The target is a bacterial transposase zinc-ribbon domain-containing protein.

Target sequence: MGAKAKFSEGWCYETLREARWPNGTICPYCGQGRVTTHTRFTNTPRHRYLCLDCRRTFSDLTGTPFARTNLPLSTWFFCLQLSGQGLRTSELARELRVKWDTLLYMQRRLTLPLNRPGLIRRLREAAQEIQSE

Starting minibinder sequence: MTLQEYKQKLKEEGKLENFPILGGEDRDEAFELAIKEANGEELSEQEQDDLDDYKEILKIMDAIKKAKANGYKPESFEEFYNQ

The predicted pose of the binder on its target:
Amino acid sequence: MGAKAKFSEGWCYETLREARWPNGTICPYCGQGRVTTHTRFTNTPRHRYLCLDCRRTFSDLTGTPFARTNLPLSTWFFCLQLSGQGLRTSELARELRVKWDTLLYMQRRLTLPLNRPGLIRRLREAAQEIQSE
Amino acid sequence: MTLQEYKQKLKEEGKLENFPILGGEDRDEAFELAIKEANGEELSEQEQDDLDDYKEILKIMDAIKKAKANGYKPESFEEFYNQ
Repeated sequence: MGAKAKFSEGWCYETLREARWPNGTICPYCGQGRVTTHTRFTNTPRHRYLCLDCRRTFSDLTGTPFARTNLPLSTWFFCLQLSGQGLRTSELARELRVKWDTLLYMQRRLTLPLNRPGLIRRLREAAQEIQSE
Repeated sequence: MTLQEYKQKLKEEGKLENFPILGGEDRDEAFELAIKEANGEELSEQEQDDLDDYKEILKIMDAIKKAKANGYKPESFEEFYNQ
């Protein structure tokens, strides 16, 4: 099988959670670790949380470049997997099945500094370790 | 300013309907931060970082809009973003 790996949403969210919070979930608004899962629908890929200190809710995407878009997290992971291969914009957009303007948006978001240094690097490494067959 | 007024302002500026990838559950939270700033309310450090991130999204969208208006279709990411 020579096709590139196709990420499930579940795997992507678990990978994101492990990369963000290896020692337990941290509220992105106040920095405290006293959080609970806001819902009991544990069979959904994305989880939501309530911070018991500042009482704000947040999700697995809050404070990441993946927030505030309709793009599936798997599309972001494919972008990370293919990053650095020197593909032209049209080629990468075709592989990700997005329009070129969407790709440019994604690439810019992935190259800007985040207040969580190293997250994107760890996610890229995880995405690239999955080998297509 | 209310959330509805802010959204109407973005719509009139072409920023809401012309950004089809701007969405998701955190979108309205970013709008609320912009409204807090406009009202002169204090933001925490994380809220300020989040607002700055939202403003960067707007800059990216504007740059893409200008490129599309000029018929520019780059062949690489670096070509587009190297100024």

All structures and effects described here come from computational prediction, and real binding may differ.

Round 1. What does A30D/D49Y/S76V do to the starting binder?

Result: Predicted stability is about the same. In helix 3, D30 adds a salt bridge to target R68, and in helix 4, Y49 hydrogen-bonds to the backbone of target L114. Loop residue V76 loses serine's bond to target T89, and backbone bonds to target T69 and N70 also go, so gains and losses may cancel. The parent sequence stays.

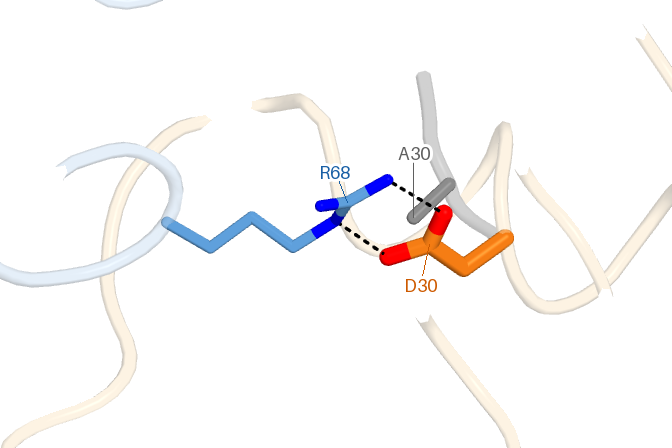
A30D beside target R68, with the old side chain gray, the new one orange and target residues blue. Here and below, any dashes link polar atoms that lie close in one sampled model; only those that persist from model to model count as bonds in the text.

Round 2. How does Q46V/S76H fare?

Result: The model predicts no real change, and neither substitution is kept. V46, in helix 4, holds target Y29 but leaves P28, while H76 gives up the bond to target T89. That bond appears dispensable here.

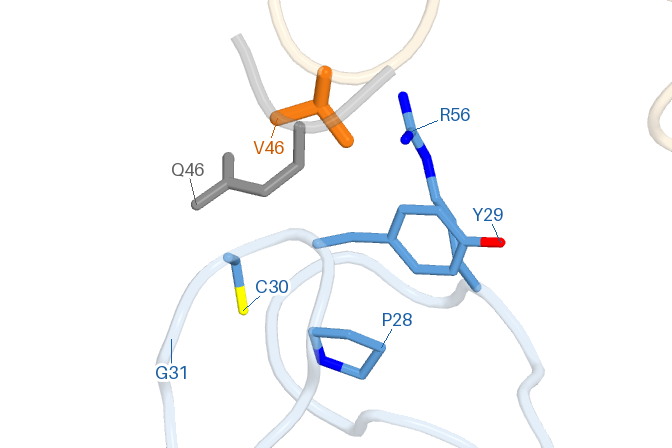
Q46V with target P28, Y29 and R56.

Round 3. What follows from E25L/I60V?

Result: The pair is predicted to destabilize the complex greatly and is discarded. In the parent sequence, E25 of helix 3 pairs with target R46, and I60 of helix 4 rests against target Y105, R108 and R109. Losing the charge or shortening the hydrophobic side chain could matter, but the variant cannot be placed reliably enough to tell.

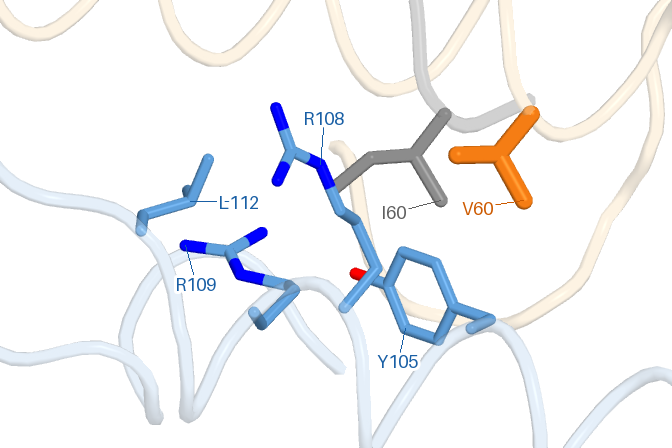
I60V with target Y105, R108 and R109.

Round 4. And G23L/I60E?

Result: Severe destabilization is predicted, again with no dependable binding arrangement, so the parent sequence stands. Loop residue G23 forms backbone hydrogen bonds with target R68 and T69, which a bulkier residue might disturb. Glutamate at 60 may suit the nearby arginines but lacks isoleucine's nonpolar surface.

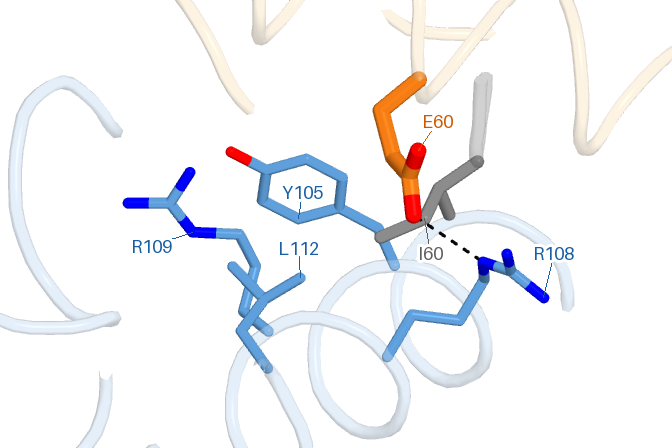
I60E with target Y105, R108 and R109.

Round 5. What is the effect of E75F/Y81F?

Result: Stability is expected to remain similar, and the pair is set aside. Loop residue F75 loses the backbone bond to target T89. In helix 5, F81 has no hydroxyl to bond with the backbone of target L104 and moves from L104 and R108 to S83, I120 and R124, perhaps compensating.

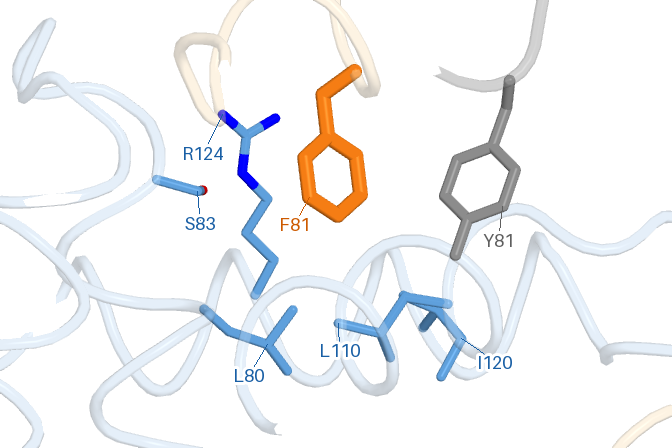
Y81F with target S83, I120 and R124, the old binder overlaid on the new pose.

Round 6. How does L3V/D53E/K59S compare?

Result: It is predicted to stabilize the complex greatly and becomes the parent sequence. In helix 4, D53 formed salt bridges with target R68 and R109; the longer E53 pairs with R68 and lies against it. The binder shifts, bringing its D26 and E29 into salt bridges with R68 too, while a bond to target N70 passes from binder G24 to P20. Positions 3 (helix 1) and 59 (helix 4) have no lasting target contact before or after. Gathering acids around R68 plausibly helps, though no single substitution can be credited.

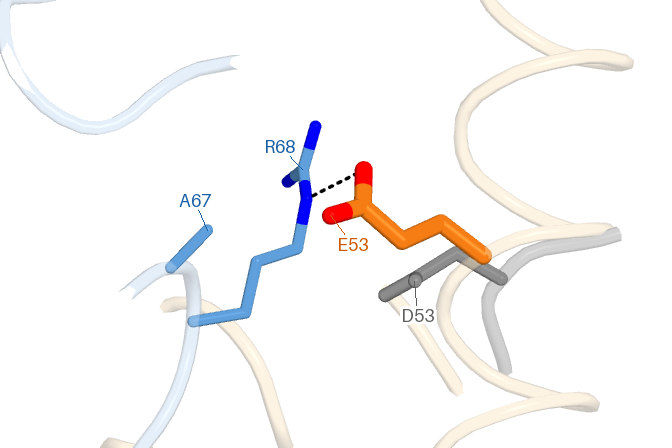
D53E with target A67 and R68, the old binder overlaid on the new pose.

Round 7. What does A34Y/K65N do to this new parent sequence?

Result: The pair is predicted to stabilize the complex and is carried forward. Position 34, in helix 3, remains without a lasting target contact, and N65, in helix 4, only grazes target D101, where lysine had no steady partner. The contacts do not explain the gain.

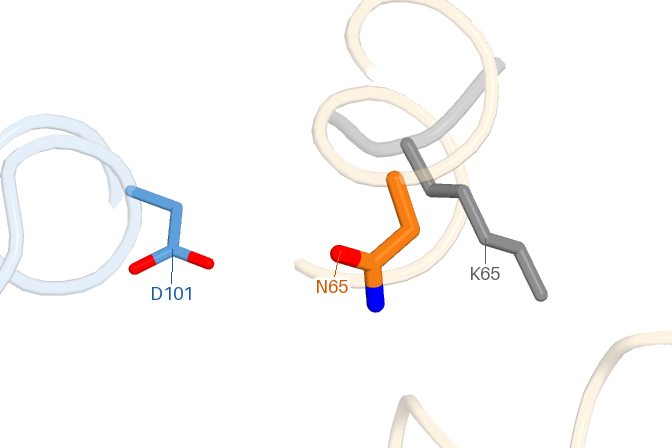
K65N near target D101.

Round 8. What happens with the loop substitutions L22H/Y72S?

Result: A large destabilization is predicted, and both are dropped. Each position meets the target only lightly, 22 near N70 and 72 near W100. However, binder P20, I21 and G23 lose their bonds to target N70 and R68, suggesting that the backbone around position 22 is displaced.

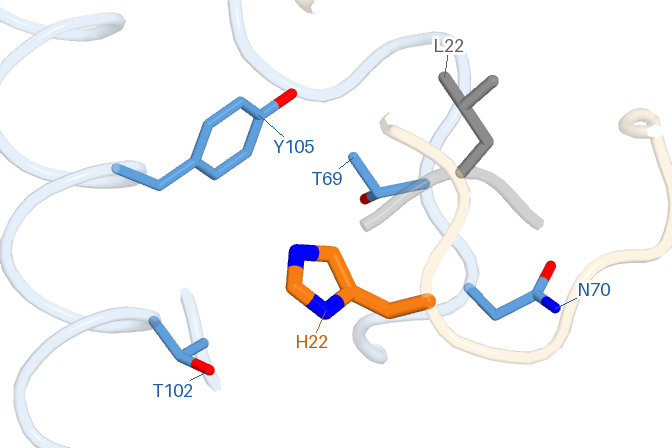
L22H with target T69, N70 and Y105, the old binder overlaid on the new pose.

Round 9. How does Y54I/K68M, in helix 4, fare?

Result: It is expected to destabilize the complex severely and is not kept. Binder Y54 hydrogen-bonds to target R68, while binder K68 lies against target W100 and forms a salt bridge with D101. The nonpolar replacements can supply neither polar link, a possible cause, although the variant's placement is too uncertain to confirm it.

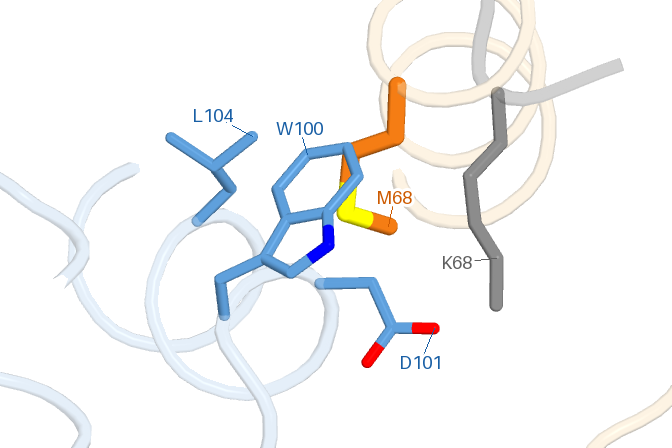
K68M with target W100 and D101, the variant overlaid on the earlier design's pose.

Round 10. What about Y54F/I60F?

Result: The complex is predicted to be far less stable, so the parent sequence remains. Lacking the hydroxyl, F54 leaves target R68, and binder D26 and E29 lose their salt bridges to it. F60 keeps target R108 but trades Y105 and R109 for L104. New bonds to target T69, N70 and R48 apparently cannot compensate.

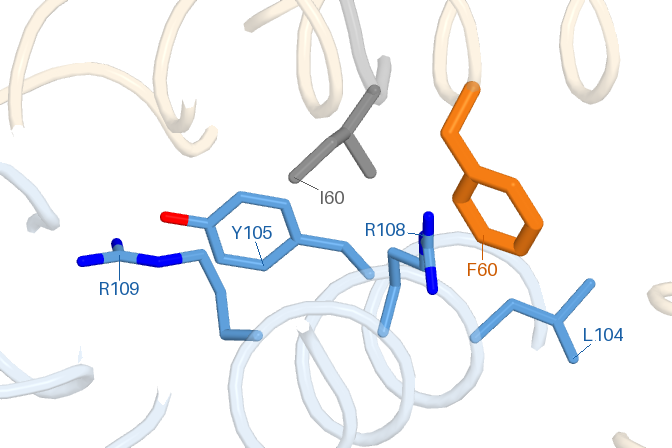
I60F with target L104, Y105, R108 and R109.

Round 11. What comes of D26Y/I64Y/Y81I?

Result: These are predicted to destabilize the complex greatly and are rejected. In helix 3, Y26 exchanges a salt bridge with target R68 for a hydrogen bond to R46. In helix 4, Y64 keeps target L104 but loses D101 and Y105, perhaps because its ring fits poorly. I81 leaves target R108.

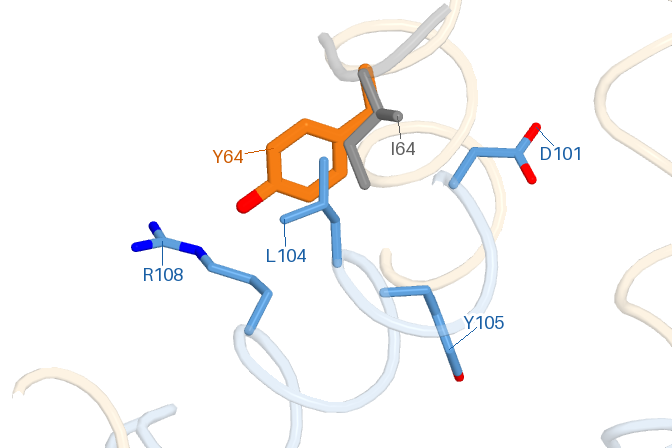
I64Y with target D101, L104 and Y105.

Round 12. How does I21F/L22V/S76H compare?

Result: The prediction is strong destabilization, and none is retained. F21, in helix 2, adds contact with target L71 and T102, and V22 settles against T69 and N70. Yet backbone bonds to target N70 and R68 vanish, as do those to T89. Since H76 was tolerated in round 2, the other two are likelier causes.

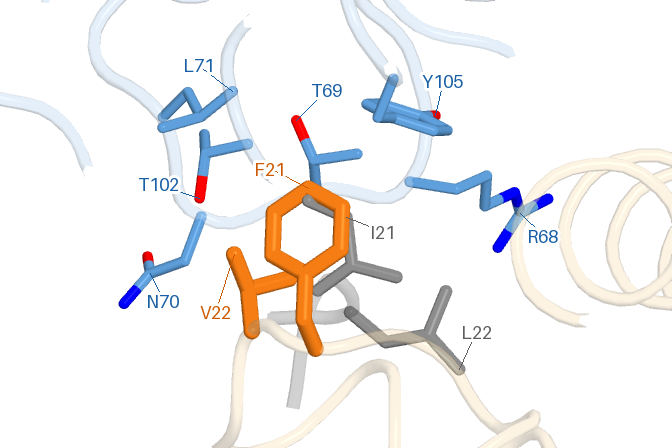
I21F and L22V with target T69, N70, L71 and Y105.

Round 13. What does E45R/K73Y/E75N change?

Result: Predicted stability is essentially unchanged, as is the parent sequence. In helix 4, R45 replaces a salt bridge to target R56 with contact between like charges, seemingly at little cost. In the loop, Y73 still meets target W100, and N75 preserves the bonds to target T89, which rely on backbone atoms.

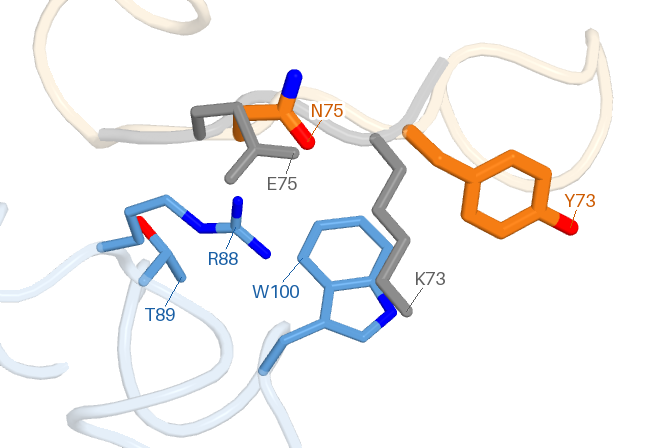
E75N and K73Y with target R88, T89 and W100.

Round 14. How does E29L/I64L/P74E perform?

Result: It is predicted to destabilize the complex and is discarded. L29, in helix 3, cannot form the salt bridge to target R68, and L64 loses target D101. E74 still meets target W100, but the neighboring bonds to T89 disappear, possibly because proline shaped this loop.

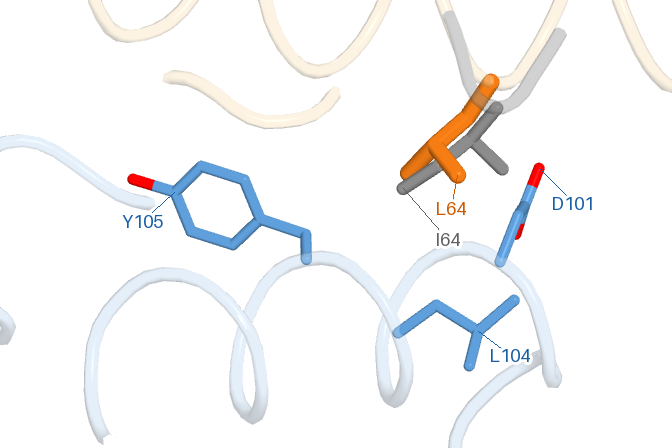
I64L with target D101, L104 and Y105.

Round 15. What follows from D26E/E53D/I60W?

Result: A much less stable complex is predicted, so the parent sequence holds. Both acids lose their salt bridges to target R68, and the binder shifts, taking D53 to target L112 and L114. W60 leaves target Y105 and R109 for L104. Side-chain length may matter as well as charge, though the bulky tryptophan confounds the comparison.

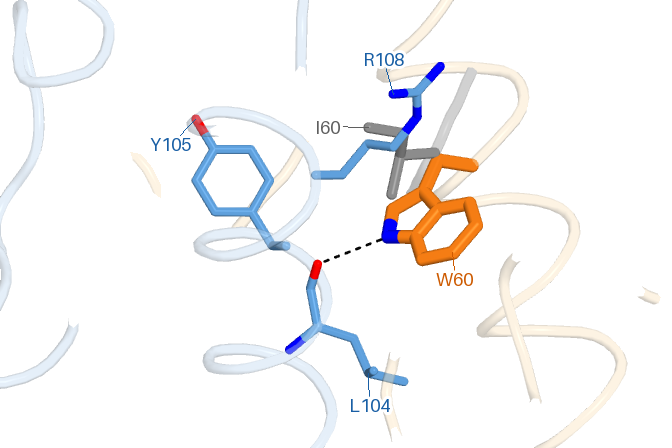
I60W with target L104, Y105 and R108, the old binder overlaid on the new pose.

Round 16. And E45F/I60S/K73L?

Result: The model expects destabilization, and the set is dropped. F45 loses the salt bridge to target R56, the small, polar S60 loses target R108, and L73 stays against target W100. Round 13 tolerated changes at 45 and 73, which tentatively points to S60.

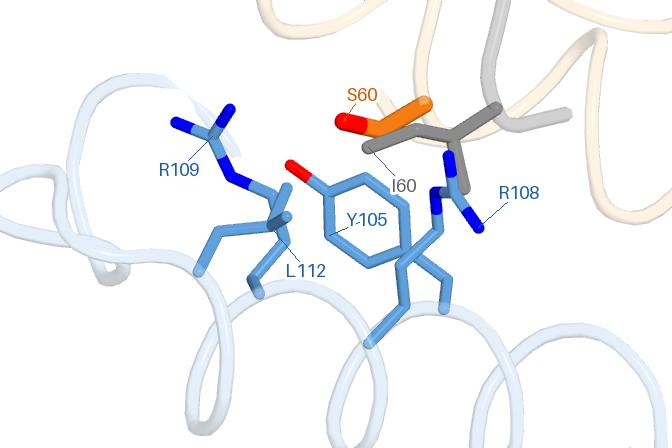
I60S with target Y105, R108 and R109.

Round 17. What is the effect of E25K/E29P/P74A?

Result: It is predicted to destabilize the complex greatly and is not adopted. K25 loses a faint contact with target R48 and puts positive charge near an arginine-rich surface. P29 removes a salt bridge to target R68 and may distort helix 3, while A74 only brushes target W100.

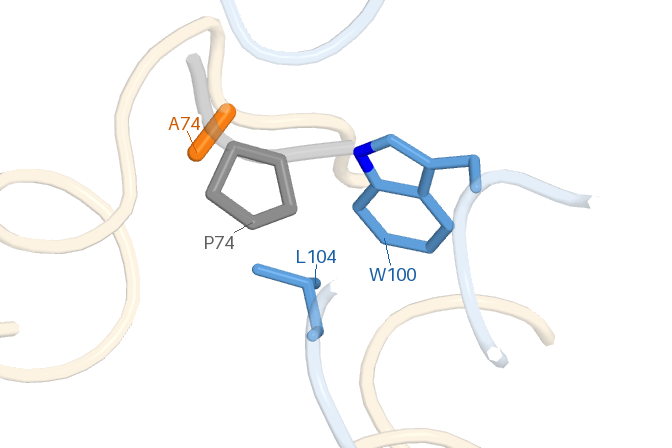
P74A with target W100 and L104.

The best design is the one from round 7, carrying L3V/A34Y/D53E/K59S/K65N, and it is predicted to form a far more stable complex than the start.

Final sequence: MTVQEYKQKLKEEGKLENFPILGGEDRDEAFELYIKEANGEELSEQEQDDLDEYKEILSIMDAINKAKANGYKPESFEEFYNQ

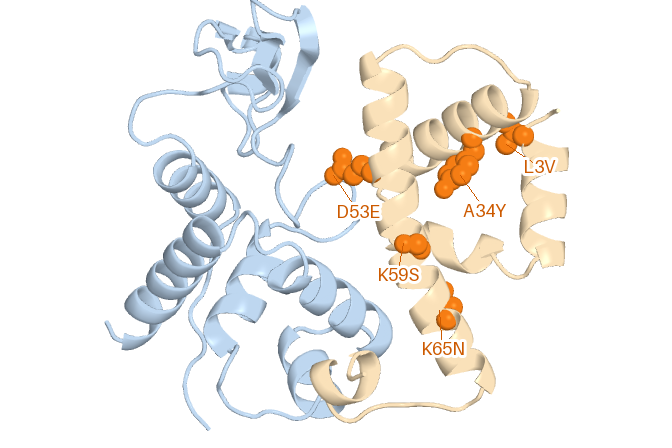
The final complex, with the target pale blue, the binder pale orange and side chains that differ from the start as orange spheres.

The predictions favor a binder that surrounds target R68 with acids (D26, E29, D50 and E53) and a hydrogen-bonding Y54. They also favor hydrophobic side chains along the target helix bearing L104, Y105 and R108, notably I60 and I64, supported by I21, I57, M61, F77 and F80. Binder K68 and P74 cover target W100, with the lysine also pairing with D101, and the backbone from binder P20 to G23 bonds to target N70 and R68.

Binder positions 45, 46, 73, 75 and 76 appear more forgiving. The predictions argue against removing the acids around target R68, replacing Y54, disturbing binder residues 21 to 23, or exchanging I60 or I64, where every replacement tried belongs to a less stable design. Because substitutions always come in groups, these preferences for individual positions remain inferences.